An aspartate on a strand of the ribonuclease VapC from Sphingomonadaceae puts a negative charge among the valines and leucines of the site considered here. The binder is a helical minibinder of 68 residues.

Target sequence: MLDTNIIADLLSNSGSAESKWSRRSYDLAERSDVLVCNHIVLAEVAAGSDLPDDLLDDLDRLHVDVLPLTVEAALAGGRAFGDYRRRGGKRERVLPDFLIAGHAEALGAVLMTRDRRMARYFPDLTLITPETHP

Starting binder: MSEEYRKLRAEALEAMAEVVELGLVDEHVEPRVDYALRVVSQEEPLPEEQRVVARIIEKLRQKIRENQ

Co-folded model of the target and the binder:
Amino acid sequence: MLDTNIIADLLSNSGSAESKWSRRSYDLAERSDVLVCNHIVLAEVAAGSDLPDDLLDDLDRLHVDVLPLTVEAALAGGRAFGDYRRRGGKRERVLPDFLIAGHAEALGAVLMTRDRRMARYFPDLTLITPETHP
Amino acid sequence: MSEEYRKLRAEALEAMAEVVELGLVDEHVEPRVDYALRVVSQEEPLPEEQRVVARIIEKLRQKIRENQ
């Protein structure tokens, strides 16, 4: 599963180190695996896009399928967000990140992201990050 | 159940059975097999779920070809 920042990097023409890592990681995964994102990622990418009406065609060209958020994914994300808040977490704006990671966990999928912080709240979730896959 | 879905279900079960028979289910393949099995156990899976299963079948068949 690809998070919002990975999709945004793939759709941009930036030559940044982050975009280069995201492109390289995408190229490796696309050859051997099935690529998905969810409606949360779709909404976040659309909000930052100049051409949101083209977004589904762009994802289809990337061979990225968009899955609806499931009840199971919502509950997995919600439980982990509750744990974050019980541990003193104050940022309500991070709930989308928990829903994305919760969906990946519910699928048994690997999460491709540049942010390792979700690993603490999802111990059975495998991540592909710049730190783990340089 | 549509005829298109019935065909997809049969192809999924065949590909999954073959990777099991050939001993090709490892820690990387297992989650794909588990997902595909959950989807094809439904009577009315979403079109999006069916597309993901179709891609899984493709990758499983590729793994079978590479093994032989």
């Amino acid at each position: 599963m690809l998070d919002t920042n990975i999709i945004a990097d793939l759709l941009s023409n930036s030559g940044s180190a982050e975009s280069k890592w995201s492109r390289r990681s995408y190229d490796l995964a696309e050859r051997s695996d099935v690529l998905v994102c969810n409606h949360i990622v779709l909404a976040e990418v659309a909000a930052g896009s100049d051409l949101p009406d083209d977004l589904l065609d762009d994802l289809d060209r990337l061979h990225v399928d968009v899955l609806p958020l499931t009840v199971e994914a919502a509950l997995a994300g919600g439980r982990a967000f509750g744990d974050y808040r019980r541990r003193g977490g104050k940022r309500e704006r991070v709930l989308p990140d928990f829903l994305i990671a919760g969906h990946a966990e519910a699928l048994g999928a690997v999460l491709m992201t540049r942010d390792r912080r979700m690993a603490r709240y999802f111990p059975d979730l495998t991540l592909i990050t710049p730190e783990t896959h340089p | 159940m549509s005829e298109e879905y019935r065909k997809l279900r049969a192809e999924a079960l065949e590909a999954m059975a073959e990777v099991v028979e050939l001993g090709l289910v490892d820690e990387h393949v297992e989650p794909r097999v588990d997902y595909a099995l959950r989807v094809v156990s439904q009577e009315e899976p979403l079109p999006e779920e069916q597309r993901v299963v179709a891609r899984i079948i493709e990758k499983l068949r590729q793994k079978i070809r590479e093994n032989q």

All structures and binding changes described here are computed predictions, not measurements.

The aspartate is target D65, and it forms salt bridges with R51 and R55 on the binder's third helix. On that helix, V52 rests against target D65 and L67, while K59 hydrogen bonds to the target backbone at E30 and R31. The binder's second helix contributes R32, Y35 and R38, and a loop places L46 against target P68. Every mutation is in the binder and is made on the current lead, the best design so far.

Due to Y35->F and R51->G, the predicted interaction is undermined. Phenylalanine keeps the ring that lies on target L107 but drops its hydroxyl, while glycine removes the salt bridge to target D65 and may loosen the third helix. The variant cannot be placed reliably on the target, so its new contacts are unknown.

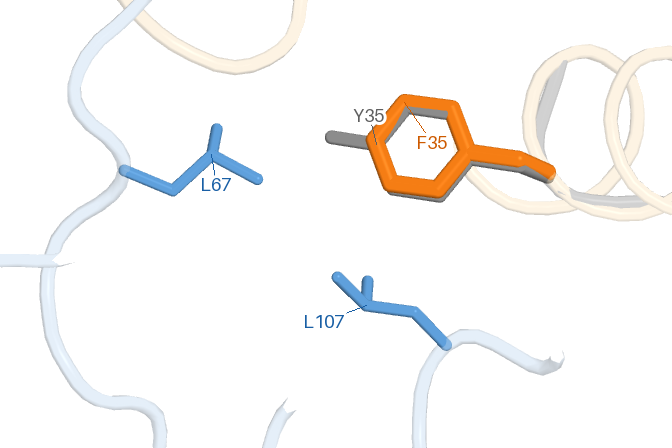
Y35->F beside target L67 and L107, with the old side chain gray, the new one orange and target residues blue. Each close-up shows one of several predicted models, with close polar atoms joined by dashes; some don't hold up in repeat predictions, and the text doesn't count them.

Introduced into the binder, R55->N and K59->R compromise the expected affinity. In the lead, R55 lies along target V34 and H63 and pairs with D65, a role that short, neutral asparagine is unlikely to fill. Arginine at 59 keeps the charge but may fit the target backbone differently. No dependable complex emerges to separate these effects.

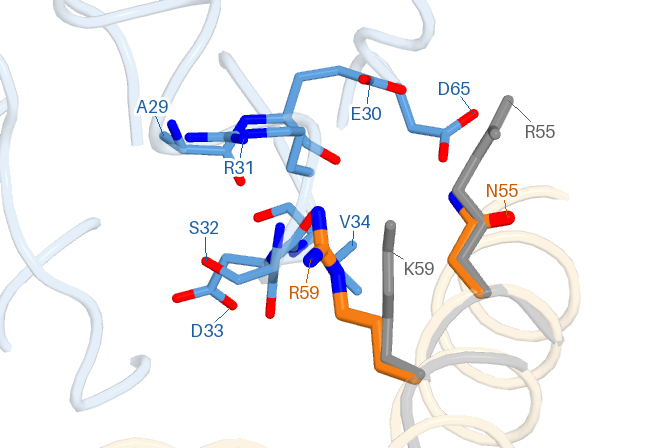
R55->N and K59->R overlaid on the lead's pose, near target E30, R31, V34 and D65.

Applied to the current lead, E49->Q and Q62->L disfavor modelled binding. These third-helix positions only graze target L67 and R31, respectively, and the variant's placement is uncertain. The contacts do not explain the loss.

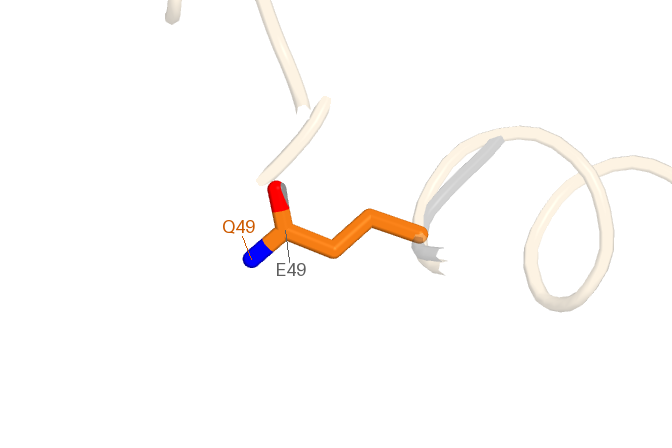
E49->Q overlaid on the lead's pose, with no target residue near enough to draw.

The E48->R and K59->A variant's predicted grip is far looser than before. Alanine cannot make the lysine's hydrogen bonds to the backbone of target E30 and R31. The other mutation reverses a charge at the fringe of target V66, L67 and P68. Either could matter, and the binding geometry is unresolved.

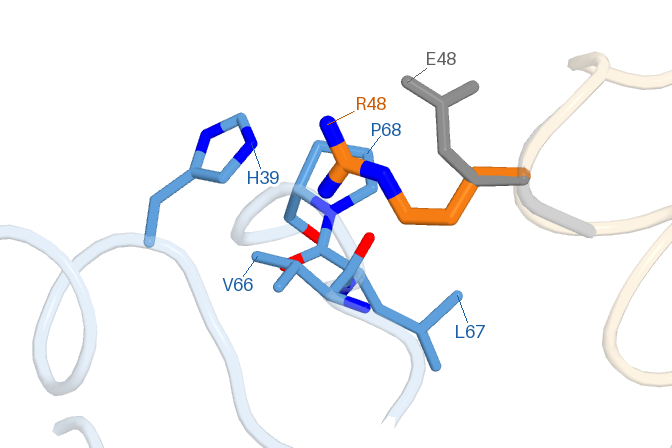
E48->R overlaid on the lead's pose, near target H39, V66, L67 and P68.

With R38->K and R55->H, the computed interaction is weakened and has no trustworthy arrangement. Lysine retains the charge with which binder R38 meets target E72, though with less reach. Histidine is shorter than arginine and mostly neutral, so it probably gives up the salt bridge to target D65.

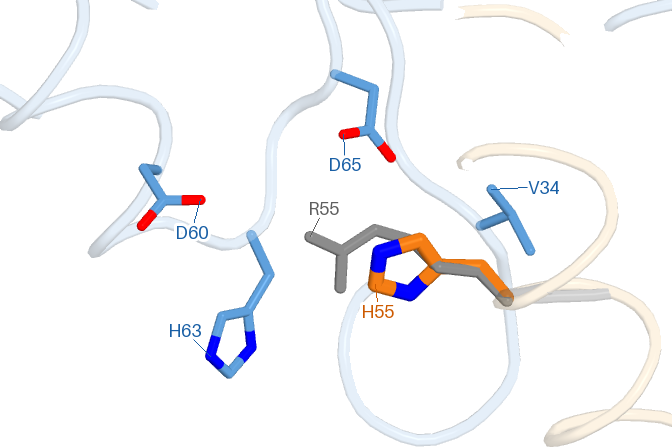
R55->H overlaid on the lead's pose, near target V34, H63 and D65.

Introduced together, V52->H and R55->N give a lower predicted affinity. A bulkier polar ring replaces the valine seated on target D65 and L67, and position 55 again loses its charge. Crowding and poorer charge pairing are plausible causes, though there is no reliable structure in which to check them.

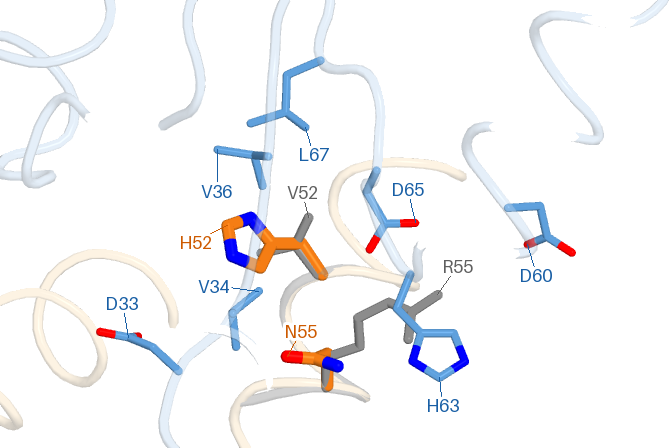
V52->H and R55->N overlaid on the lead's pose, near target V34, V36, D65 and L67.

Applied to the lead, still the starting design, R32->Y and V52->H strongly disfavor predicted binding. Binder R32 hydrogen bonds to the backbone of target S32 and pairs with target D33. Tyrosine puts a rigid, neutral ring there, while histidine may again crowd the target strand. Where this variant would sit is unclear.

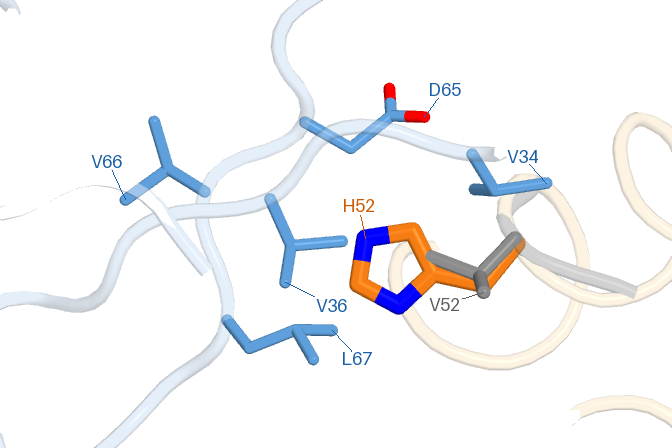
V52->H overlaid on the lead's pose, near target V36, D65 and L67.

The R32->K and E49->Y variant's modelled grip is far tighter than before. Lysine preserves the bonds to target S32 and D33. Where glutamate only brushed target L67, tyrosine lies against L67, P68, T70 and L107, and hydrogen bonds to target H103 and the P68 backbone. Elsewhere, binder R38 gains a hydrogen bond to the target A106 backbone and binder I56 settles on target V34, while binder R55 leaves target H63.

Tyrosine suits such a patch because its ring covers nonpolar surface while its hydroxyl meets polar groups. It is the likelier source of the gain, although neither mutation is tested alone. Both are carried forward in the new lead.

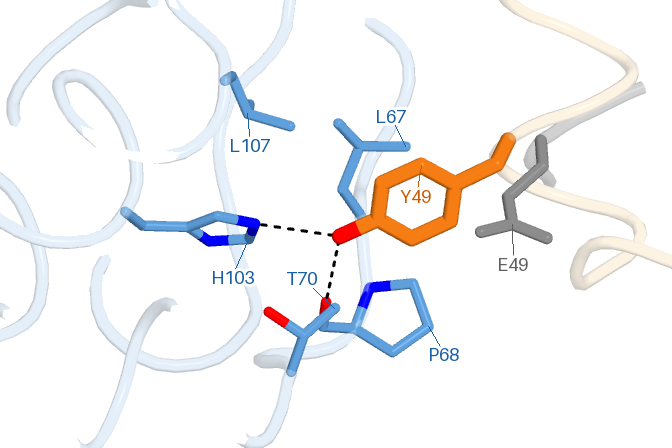
E49->Y with target L67, P68, T70, H103 and L107.

Due to R51->A and R55->I, the expected interaction is severely undermined, and no credible complex results. Neither replacement can form the arginines' salt bridges, which probably leaves target D65 without a countercharge.

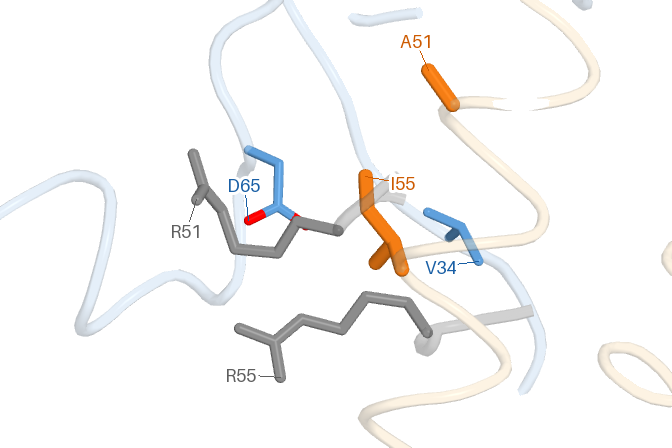
R51->A and R55->I with target V34 and D65.

Introduced into the binder, E48->G and I56->T greatly compromise the computed affinity. In the current lead, E48 rests on target P68 and I56 on target V34. Glycine only skims target L67, and threonine hardly reaches V34. Lost packing and a less stable third helix may both contribute.

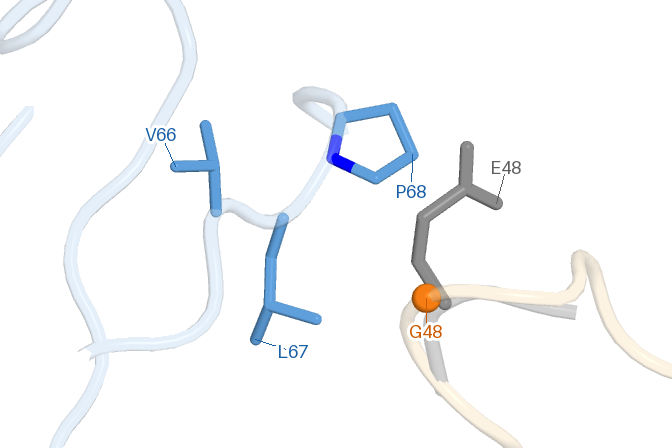
E48->G with target V66, L67 and P68.

Applied to the current lead, E30->Q and K32->M favor predicted binding. Binder position 30 has no lasting target contact before or after. Methionine trades the lysine's bonds to target S32 and D33 for packing against D33, and binder H28, in a nearby loop, now packs against both. A close fit over this target loop may be worth more than an exposed salt bridge, though removing the binder's negative charge at 30 could also help. Both mutations join the lead.

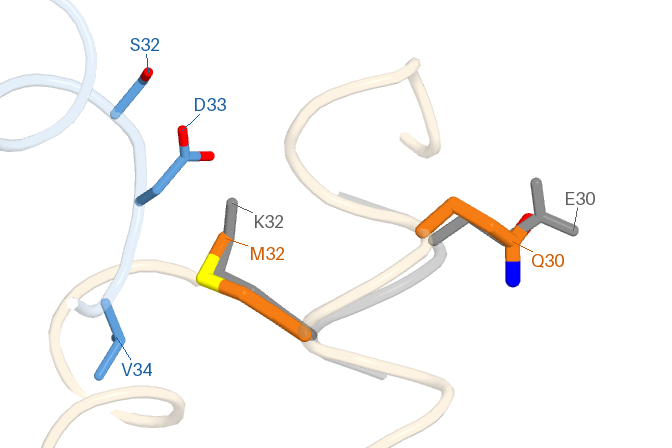
E30->Q and K32->M with target S32, D33 and V34.

The H28->F and M32->A variant's expected grip is much looser. Phenylalanine lacks the histidine's hydrogen bond to target D33 and scarcely meets that residue, while alanine makes no stable contact. Binder K59 also loses its bond to the target R31 backbone. Together the mutations appear to release the target loop at S32 and D33.

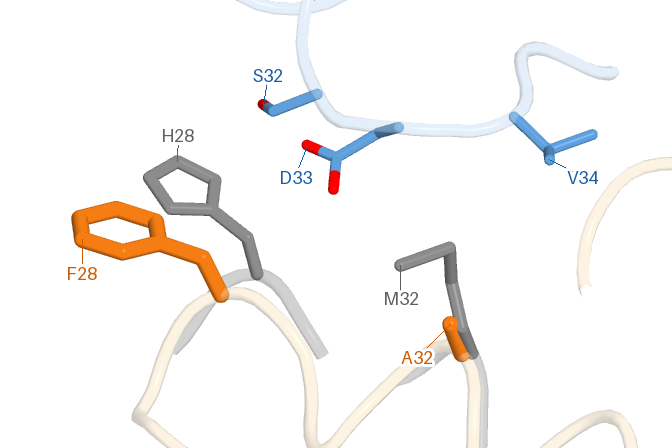
H28->F and M32->A with target S32, D33 and V34.

Due to R51->F and R55->K, the modelled interaction is sharply undermined. Lysine keeps a salt bridge to target D65, but phenylalanine offers only packing on target D65 and L67. The binder shifts: its H28 loses hold of target D33, its M32 reaches target S32, and its Y35 exchanges packing on target L107 for a backbone hydrogen bond there and contact with G108. These new contacts apparently cannot replace what the arginines provide.

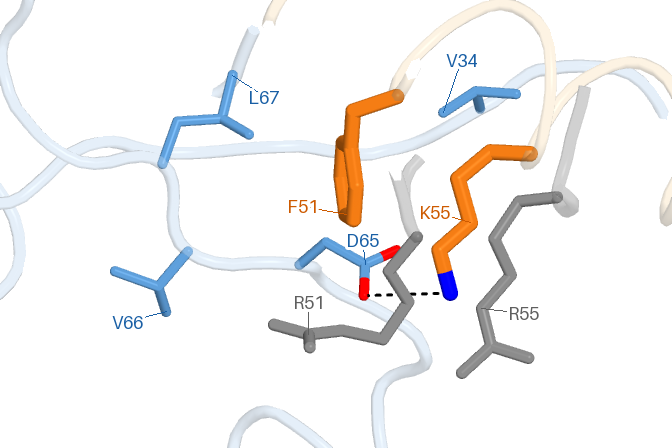
R51->F and R55->K with target V34, D65 and L67.

Introduced together, D34->I and E48->V reduce the predicted affinity. Position 34 loses its faint contact with target L107 and G108, and valine only grazes target P68 and the preceding strand. Binder L46 also leaves P68, binder Y49 loses its backbone bond there, and binder R38 comes off target L107. Gains elsewhere, including a salt bridge from binder K59 to target E30, seem not to compensate.

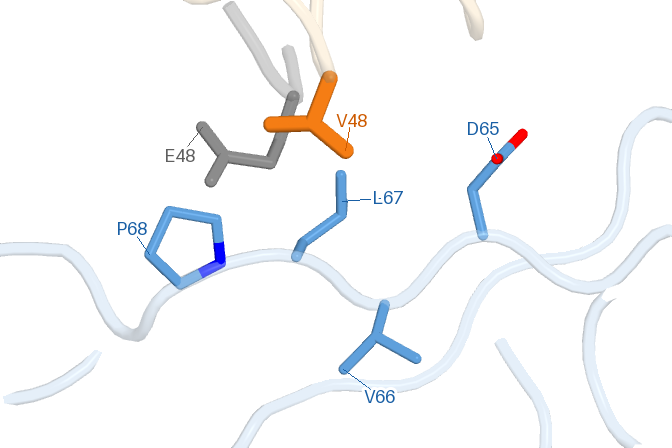
E48->V with target D65, V66, L67 and P68.

Applied to the current lead, E48->Q and Y49->V disfavor computed binding. Valine has neither the ring to cover target L67, P68 and T70 nor the hydroxyl to bond with target H103 and the P68 backbone. Glutamine touches P68 only lightly, and binder L46 loses its packing there. This supports a role for the tyrosine without isolating it.

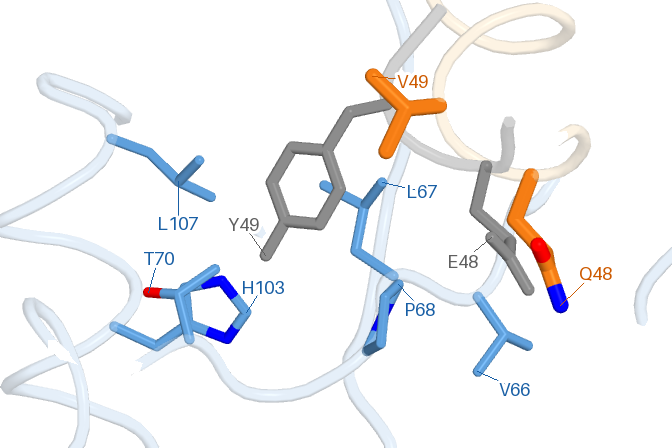
E48->Q and Y49->V with target L67, P68, T70 and H103.

The E21->R and E44->A variant's predicted grip is about as tight as before. Binder position 21 lies in the first helix and 44 in a loop, and neither engages the target steadily in either form, which probably explains the tolerance. The mutations are not kept.

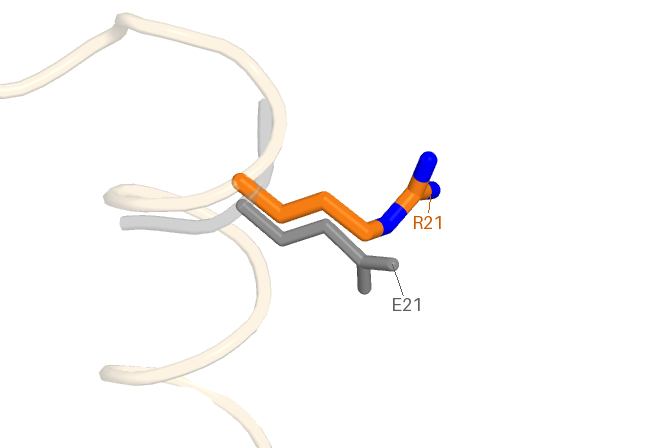
E21->R, with no target residue near enough to draw.

With Y35->K and R55->V, the expected interaction is badly undermined, and the binder finds no clear placement. Lysine brings a charge to where a ring covered nonpolar target L107, while valine cannot pair with target D65. Both look like chemical mismatches.

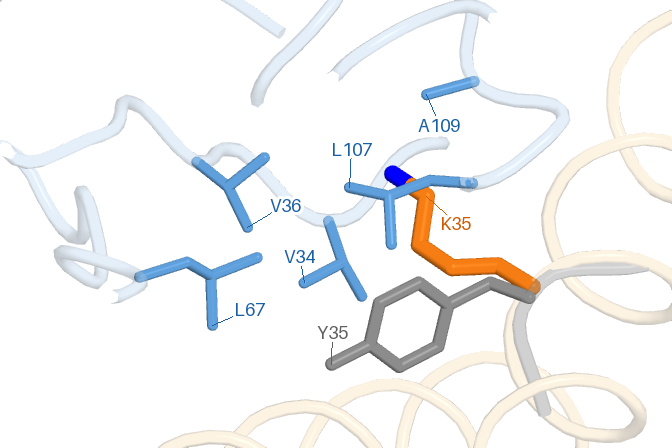
Y35->K overlaid on the lead's pose, near target V36, L67 and L107.

Introduced into the binder, L46->W and K59->E give a far poorer predicted affinity. Tryptophan may be too large for the leucine's place on target P68, and glutamate cannot donate hydrogen bonds to the backbone carbonyls of target E30 and R31. Both are inferences from the lead, since the variant's own position is uncertain.

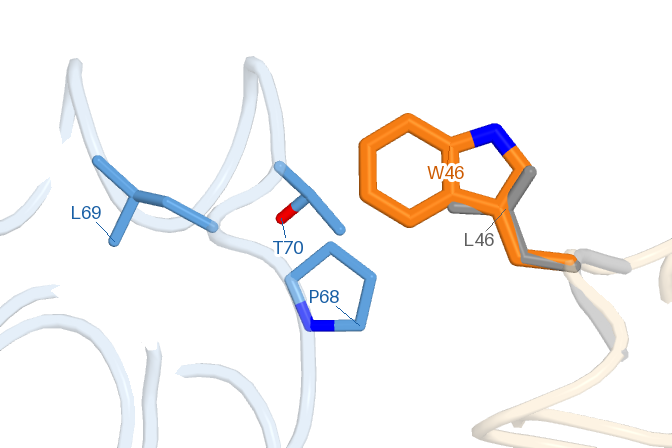
L46->W overlaid on the lead's pose, near target P68, L69 and T70.

The best design overall carries E30->Q, R32->M (by way of lysine) and E49->Y, and is predicted to bind far better than the start, with a confidently modelled interface.

Final binder: MSEEYRKLRAEALEAMAEVVELGLVDEHVQPMVDYALRVVSQEEPLPEYQRVVARIIEKLRQKIRENQ

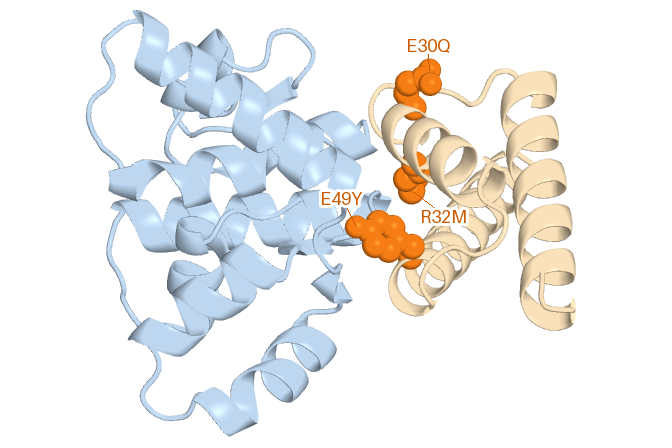
The final complex, with the target pale blue, the binder pale orange and side chains that differ from the start as orange spheres.

The predictions favor a binder with tyrosine at 49, covering target L67, P68 and T70 and bonding to H103, and arginines at 51 and 55 facing target D65. Around them, the best design keeps aliphatic side chains at 46, 52 and 56, glutamate at 48 against target P68, and Y35 and R38 against target L107. Lysine at 59 donates hydrogen bonds to the target backbone, while histidine at 28 and methionine at 32 fit over target D33.

Because the mutations come in pairs, these individual preferences remain inferences. On the whole, the predictions argue against replacing the arginines at target D65, putting glycine in the binder's third helix, shrinking the side chains at 48 and 49, adding bulk at 46 or 52, or removing the positive charge at 59.